User: Which surface of the target, a radical SAM protein, does this minibinder cover?

Target sequence: MTNKDIYVIIQSSINGDGLYYPAISIYFSGCDKVHKCFNCHNPEMQQLNYGFKTNTHSLIKDIEQILASWLNIYPTVAICYVGGEALAKWNRVATLEISKYFKEAYKEQIKNIFYSWRYLEDLQEIKKYIKYMDLGVLGEFKQELFQENHIPASSNQYIYDFKNNKKIKDIIKEEY

Starting design: MKLTREEVLEFAMNMSQPEAQEKFKERYGDEAFEKLAAIVQKVYGTDEDEPIEELAAFLEGLR

Structure prediction before any mutation:
Amino acid sequence: MTNKDIYVIIQSSINGDGLYYPAISIYFSGCDKVHKCFNCHNPEMQQLNYGFKTNTHSLIKDIEQILASWLNIYPTVAICYVGGEALAKWNRVATLEISKYFKEAYKEQIKNIFYSWRYLEDLQEIKKYIKYMDLGVLGEFKQELFQENHIPASSNQYIYDFKNNKKIKDIIKEEY
Amino acid sequence: MKLTREEVLEFAMNMSQPEAQEKFKERYGDEAFEKLAAIVQKVYGTDEDEPIEELAAFLEGLR
């Protein structure tokens, strides 16, 4: 583990980033899409030094404290790689190291889920960094294609299952 | 003047920031920025050195 310095925010949610699972989310600072999405969901996370400065070793320990408690309640917990862009050129090594650690140490007790502006085609040259990912929410948010109560939020985006190599259907949230 | 690999990568990283993009546009114009953006996006998309070398050549040509 290179123990690389990174800027992140950690959040947890039951009905959020984790798709089907309660989630511990890592919001990475900075995005490596030059022409940013209009109406980005996390505009402050585009800053390179937003969040808290930490390292991969300390971050894993912080997540494990939360995970130890949650695994007493939930059979599976998602570790989510979100924020600006978890696969940004300056974040991708940390994303690989953290996802490798949690998949190897926890096996099926965790699901690694990442969000990226990249479509599947855009991942080919950097696919080593997603080796330990279970699911990905791929594509930039597009306001003009917004889908109320859908995950992903816009119809150009999709959920990809890397274990079975296929797109899976959107998750429909019930408001009522 | 020759740019090091590390200087080119640091430049590419900083170009993710809106303030840096606007300063570039003010100095070199929108057309130059669009050429830069295409190369920088390639640098972000791979670990290979070819886009980094392309960016270095572009930047060295701006004088």

Expert: It covers a patch made mostly of loops. On the target, these include the stretch from Asp32 to Lys36, along with Leu48, Lys89, Trp90 and Trp117, while nearby helices supply Gln46, Arg92, Lys128 and Tyr129. The binder faces them with parts of its first three helices and the adjoining loops. All structures here are models, so every binding effect is a prediction.

User: What does Asp47Tyr do, in the loop after the binder's third helix?

Expert: It scores far below the starting design. Asp47 forms salt bridges with the target's Arg92 and Lys128, and both hydrogen-bonds to and rests against Tyr129. The mutant cannot be placed reliably on the target. A bulky, neutral ring probably makes a poor substitute for a small carboxylate beside those positive charges.

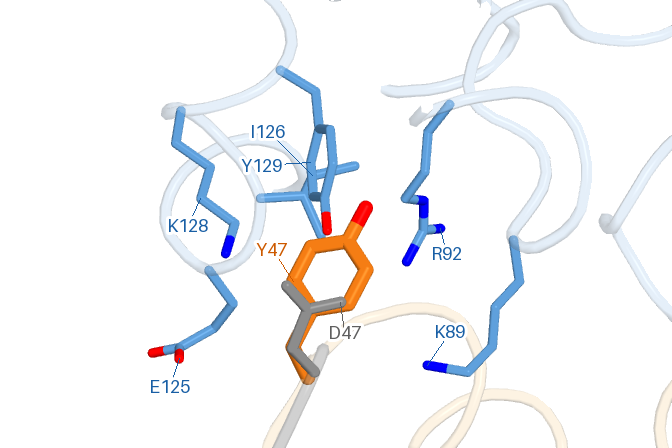
Asp47Tyr overlaid on the earlier pose, with the old side chain in gray, the new one in orange and target residues, including Arg92, Lys128 and Tyr129, in blue. Dashes in these pictures mark polar contacts in a single prediction; some don't hold up in repeat predictions, and the text doesn't count them.

User: How about Gln21Arg, Glu34Val, Tyr44Arg and Thr46Val together?

Expert: Predicted affinity decreases sharply. In the starting design, Gln21 hydrogen-bonds to the backbone of the target's Val34, and Glu34 to its His35. Tyr44 lies against the target's Asp32, Val34 and Trp90, and the backbones of binder residues 44 and 46 bond to Arg92 and Lys89, respectively. The new design has no dependable pose, and the blame cannot be assigned to any one mutation.

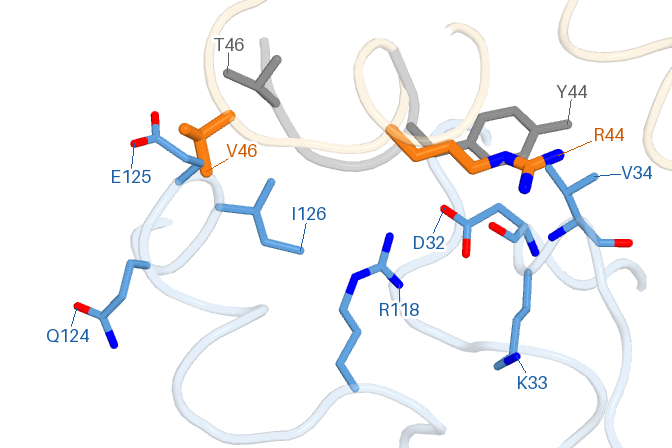
Tyr44Arg and Thr46Val overlaid on the earlier pose, near the target's Asp32, Val34, Arg118 and Glu125.

User: And the combination of Leu9Trp, Asn14Lys, Glu34Arg and Gly45Ala?

Expert: This design scores below the start. The binder's Leu9, Asn14 and Gly45 only graze the target, whereas Glu34 has its hydrogen bond to the target's His35. Losing that bond could matter, but the placement of the mutant is uncertain and the four effects cannot be separated.

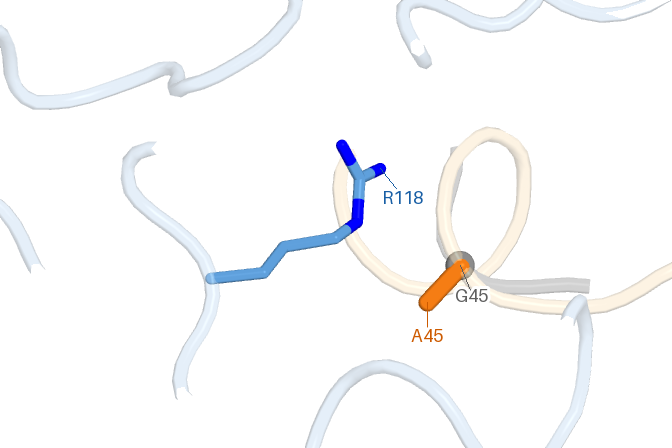
Gly45Ala overlaid on the earlier pose, beside the target's Arg118.

User: What happens with Tyr28His, in the second helix?

Expert: Predicted affinity increases, and this becomes the working design. Neither tyrosine nor histidine keeps a lasting contact with the target here, so the interface offers no direct explanation. An effect on the binder's own helices is possible.

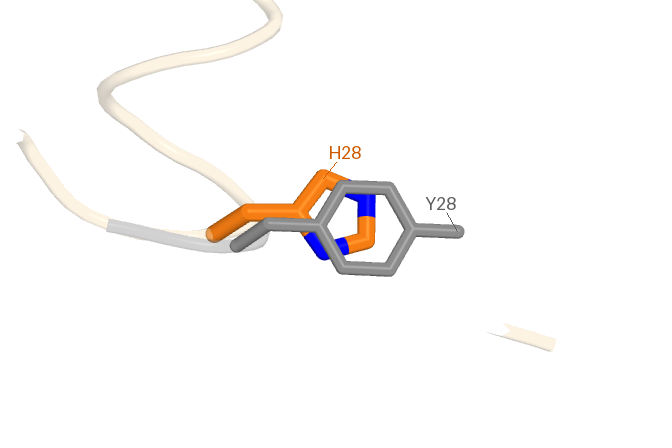
Tyr28His, with no target residue close enough to be drawn.

User: With His28 in place, what does Leu9Phe do in the first helix?

Expert: It scores below the working design. Leucine and phenylalanine both lean on the target's Lys89. Elsewhere, the binder's Thr46 gains contact with Glu125, but its Ser16 loses Trp90 and its Val43 no longer nestles against Lys89. The larger ring may shift the binder at a net cost to the fit.

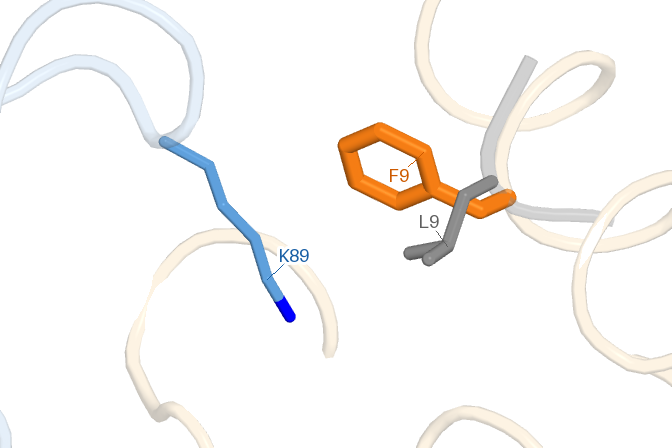
Leu9Phe next to the target's Lys89.

User: What about Gln41Tyr, in the third helix?

Expert: The decrease in predicted affinity is large. Gln41 hydrogen-bonds to the target backbone at Asp32 and Val34 while fitting against Val34 and Trp117. Tyrosine keeps those nonpolar contacts and adds Lys33, but its bonds go to the backbone of Val34 and His35, leaving Asp32 behind. The binder's Ser16 also loses the target's Trp90. The ring seems to fit this loop less well than the slender amide.

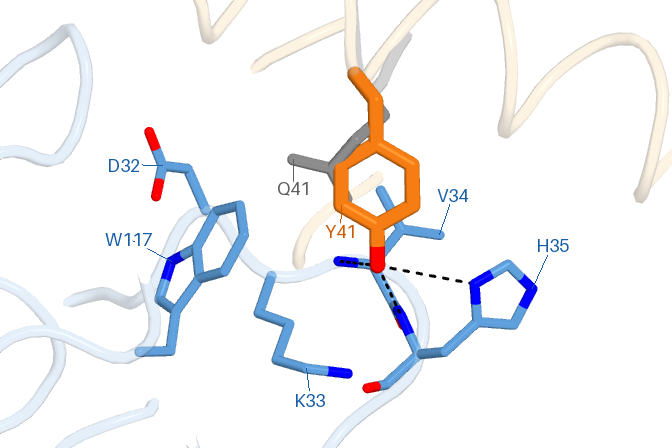
Gln41Tyr among the target's Asp32, Lys33, Val34, His35 and Trp117.

User: How does Gln17Ser fare, in the loop after the first helix?

Expert: It falls far below the working design in score. Gln17 reaches the backbone of the target's Gln46 with a hydrogen bond and lies along Leu48. No reliable binding arrangement emerges with serine, which is also polar but probably too short to do either job.

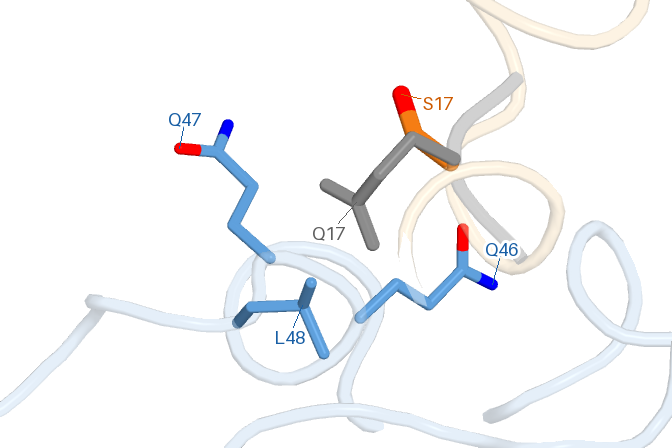
Gln17Ser near the target's Gln46, Gln47 and Leu48.

User: What is the effect of Gln41Ile?

Expert: Predicted affinity decreases steeply. Isoleucine might seem suited to the target's Val34 and Trp117, but its side chain cannot replace glutamine's hydrogen bonds to the loop backbone. The mutant's position on the target is unresolved, so that explanation is an inference from what Gln41 does.

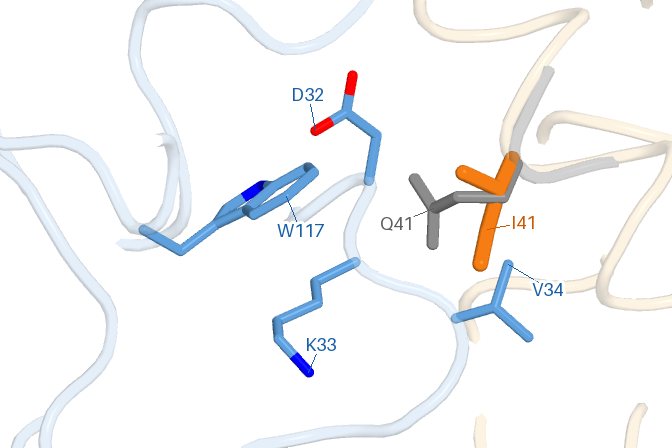
Gln41Ile overlaid on the earlier pose, with the target's Asp32, Val34 and Trp117.

User: And Gln41His?

Expert: It also scores below the working design, though by less than tyrosine or isoleucine. Histidine only brushes the target's Val34 and Trp117 and makes neither of glutamine's hydrogen bonds. The binder's Val43 also loses its snug fit against Lys89. Together, the three substitutions suggest that this position needs the particular reach and geometry of glutamine's amide.

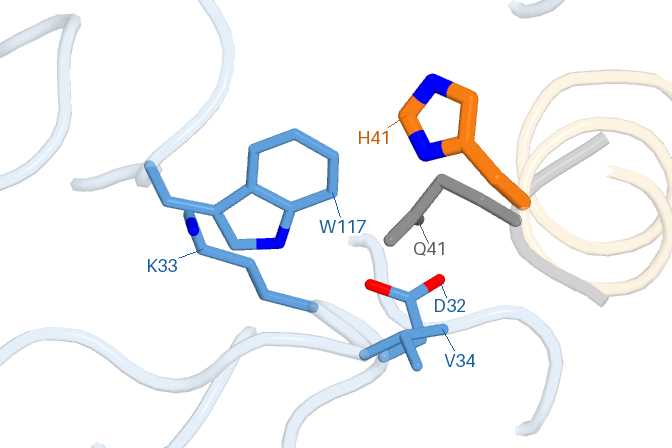
Gln41His beside the target's Asp32, Val34 and Trp117.

User: What does Thr46His do, just past the third helix?

Expert: It brings a large decrease in predicted affinity. The binder's Thr46 bonds to the target's Lys89 through its own backbone, which histidine could in principle do too. The mutant has no trustworthy pose, however. Perhaps the ring crowds the interface or changes the shape of the loop that also carries the binder's Asp47.

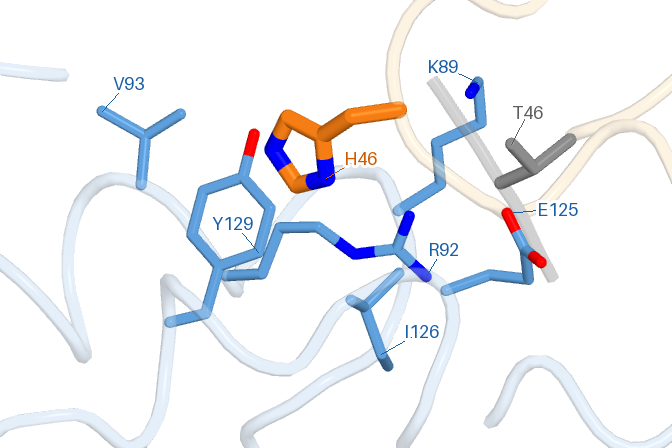
Thr46His overlaid on the earlier pose, near the target's Lys89, Arg92, Glu125 and Tyr129.

User: How about Ser16Asp, at the end of the first helix?

Expert: That design scores far below the working one. Like serine, aspartate bonds through its backbone to the target's Lys36 and touches Trp90. It also meets Leu48, while the binder's Met13 loses its contact with that residue. The contacts change little for so large a drop, but placing a negative charge against nonpolar side chains may be costly.

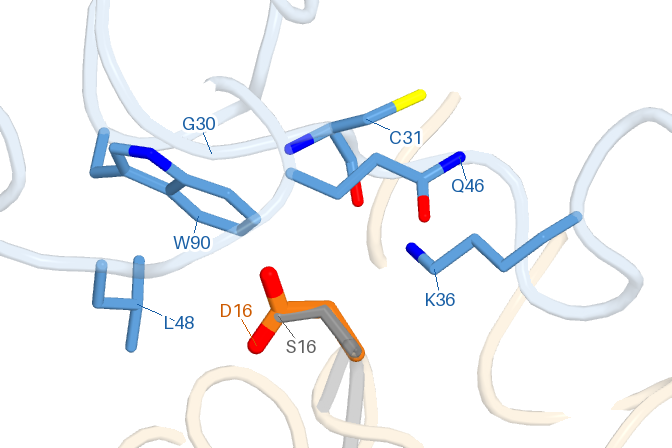
Ser16Asp with the target's Lys36, Leu48 and Trp90.

User: What comes of Met13Ile, Gln17Ile, Phe33Lys and Gly45His together?

Expert: Predicted affinity decreases. Ile13 keeps methionine's contacts with the target's Leu48 and Trp90, and Ile17 stays on Leu48 but gives up the bond to Gln46. The binder's residue 33 remains peripheral, His45 settles against the target's Trp117, and Pro18 gains contact with Lys36. Meanwhile, the binder's Glu34 loses its bond to His35, and Val43 its close fit with Lys89. The missing hydrogen bonds may outweigh the new contacts, though no single mutation is isolated.

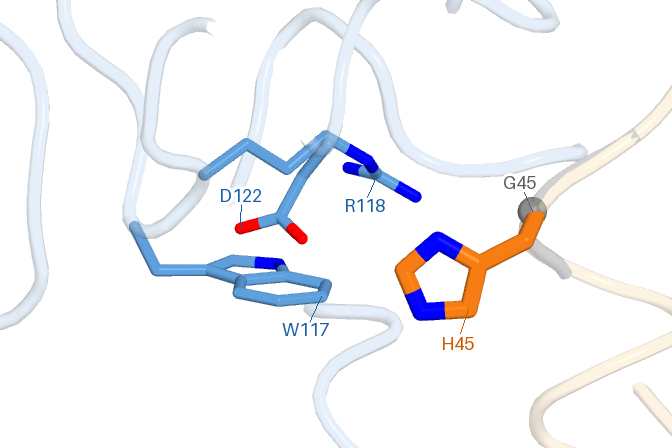
Gly45His near the target's Trp117, Arg118 and Asp122.

User: What about Glu34Leu alone, in the third helix?

Expert: The score lands far below that of the working design. Leucine cannot make glutamate's hydrogen bond to the target's His35, and the model no longer settles on a convincing complex. This points to a real role for that bond, and fits the earlier designs with valine or arginine here, although those carry other mutations.

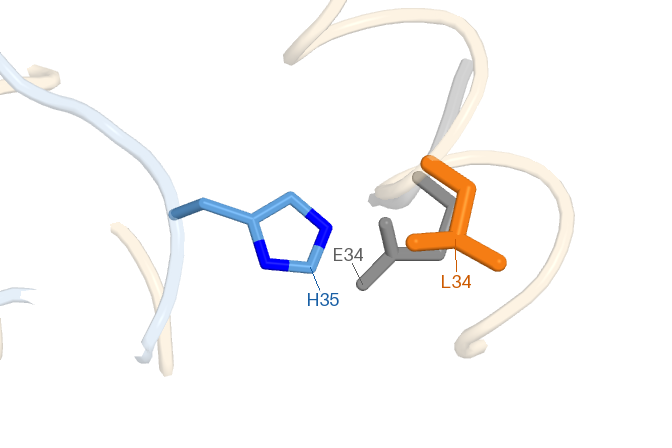
Glu34Leu beside the target's His35.

User: And Gly45Asp, at the end of that helix?

Expert: It scores above the working design and is carried forward along with His28. Glycine makes only glancing contact with the target's Arg118, Glu125 and Ile126, whereas aspartate forms a salt bridge with Arg118. The binder's Val43 loosens against Lys89, but giving the arginine a partner appears to more than compensate.

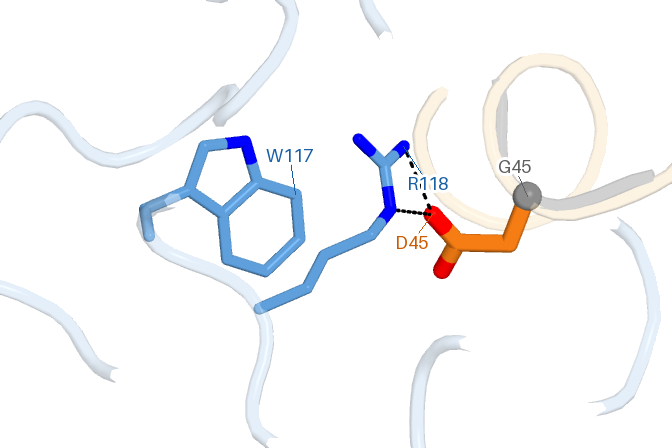
Gly45Asp with the target's Trp117 and Arg118.

User: What do Met13Lys, Asn14Gln, Ser16Thr and Tyr44His do on that background?

Expert: Predicted affinity increases, so all four join the working design. Lys13 retains methionine's contacts with the target's Leu48 and Trp90, presumably through its hydrocarbon stem, and Gln14, like asparagine, only skims Leu48. Thr16 sits against the target's Asp32, giving up serine's contacts with Lys36 and Trp90.

His44 drops tyrosine's contacts with the target's Val34 and Trp90, but stays against Asp32, bonds to its backbone and touches Lys89. The backbone of His44 keeps its bond to Arg92 and adds one to Arg118, while the binder's Ala37 gains contact with His35. The richer bonding around His44 is a plausible contributor, but the credit belongs to the set.

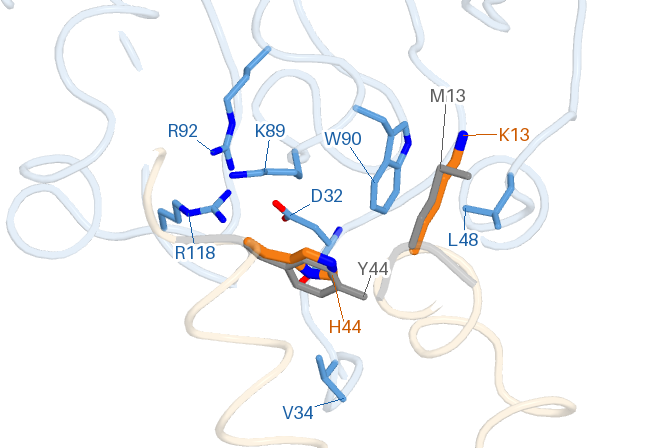
Tyr44His and Met13Lys among the target's Asp32, Leu48, Lys89, Trp90, Arg92 and Arg118.

User: What happens with Asp45Asn?

Expert: Predicted affinity is essentially unchanged, and the working design keeps Asp45. The salt bridge with the target's Arg118 becomes a hydrogen bond, and the binder's Thr46 now touches and bonds to the target's Glu125. A neutral partner for the arginine may be enough, or the new contact may offset the lost charge.

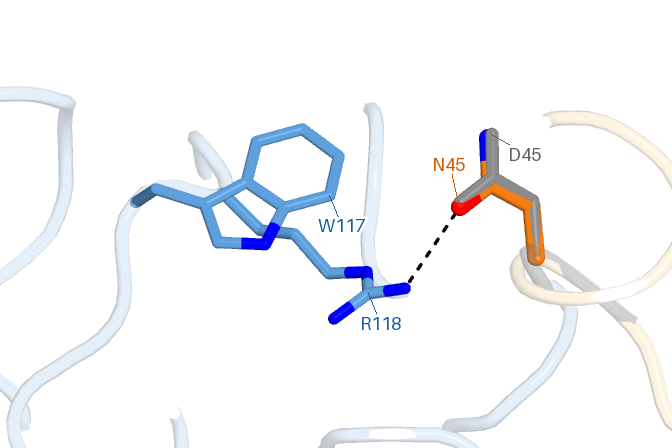
Asp45Asn next to the target's Trp117 and Arg118.

User: How does Gly61Ala fare, in the fourth helix?

Expert: It scores about level with the working design and is not kept. Neither residue has a persistent contact with the target. Alanine generally favors helices more than glycine does, but that brings no evident benefit here.

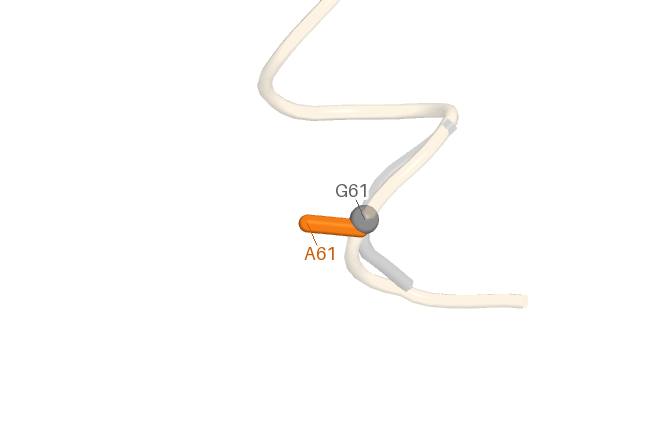
Gly61Ala, with no target residue near enough to show.

User: What about Lys13His?

Expert: Here predicted affinity decreases, so Lys13 stays. Histidine still meets the target's Leu48 and Trp90, and the binder's Thr16 even gains contact with Trp90, so the contacts do not explain the loss. A flexible chain may simply adapt to this surface better than a short, rigid ring.

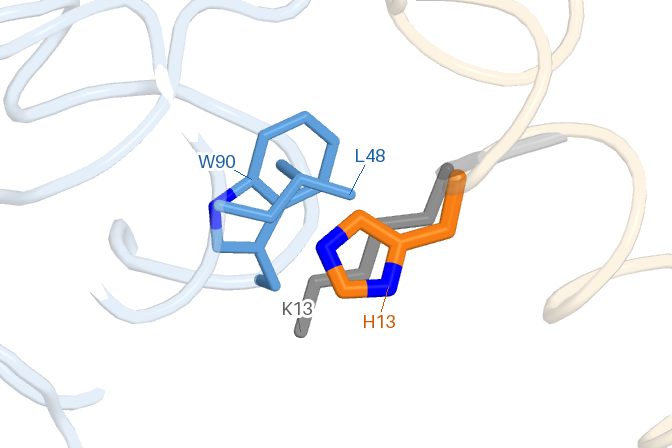
Lys13His against the target's Leu48 and Trp90.

User: And Leu3Phe, near the binder's N-terminus?

Expert: The score holds about even, and the working design retains leucine. Neither side chain engages the target consistently, which is in keeping with the lack of effect.

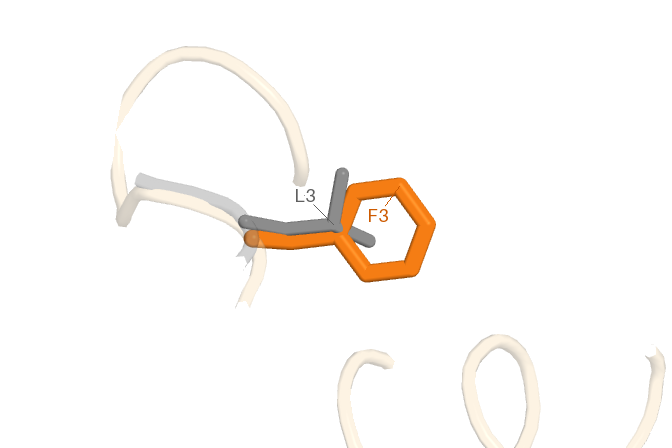
Leu3Phe, with no target residue within drawing range.

User: Which design is best overall, and what does this target want from a binder?

Expert: The best is the working design with Met13Lys, Asn14Gln, Ser16Thr, Tyr28His, Tyr44His and Gly45Asp. It scores far above the start, and its interface is predicted with confidence.

Final design: MKLTREEVLEFAKQMTQPEAQEKFKERHGDEAFEKLAAIVQKVHDTDEDEPIEELAAFLEGLR

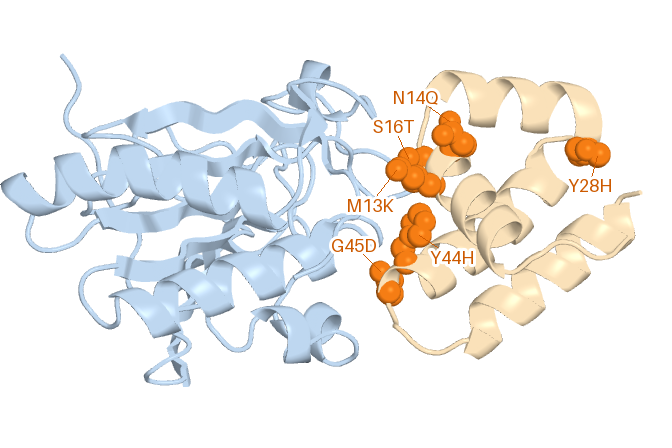
The whole final complex, with the target in pale blue, the binder in pale orange and the side chains that differ from the start as orange spheres.

The predictions favor well-placed polar groups along the target's loops. On the binder, keep Gln41 for the backbone of Asp32 and Val34, Gln17 for Gln46 and Leu48, and Glu34 for His35. Gln21 also bonds to the target's Val34 backbone, and Val40 covers that side chain, though neither is tested alone. The target's basic residues call for Asp47 beside Arg92 and Lys128, and for aspartate or asparagine at binder position 45 beside Arg118.

At binder position 13, a flexible chain such as lysine appears to suit Leu48 and Trp90. His44 and Thr16 are favored only as part of a group, and His28 helps for reasons the contacts leave open. The backbones of the binder's Val43 and Thr46 hold the target's Lys89.

The predictions argue against shortening Gln17, replacing Gln41, or putting leucine at binder position 34, tyrosine at 47 or aspartate at 16. They also disfavor phenylalanine at 9 and histidine at 13 or 46. On this surface, added bulk appears to be no substitute for a side chain that reaches the right polar partner.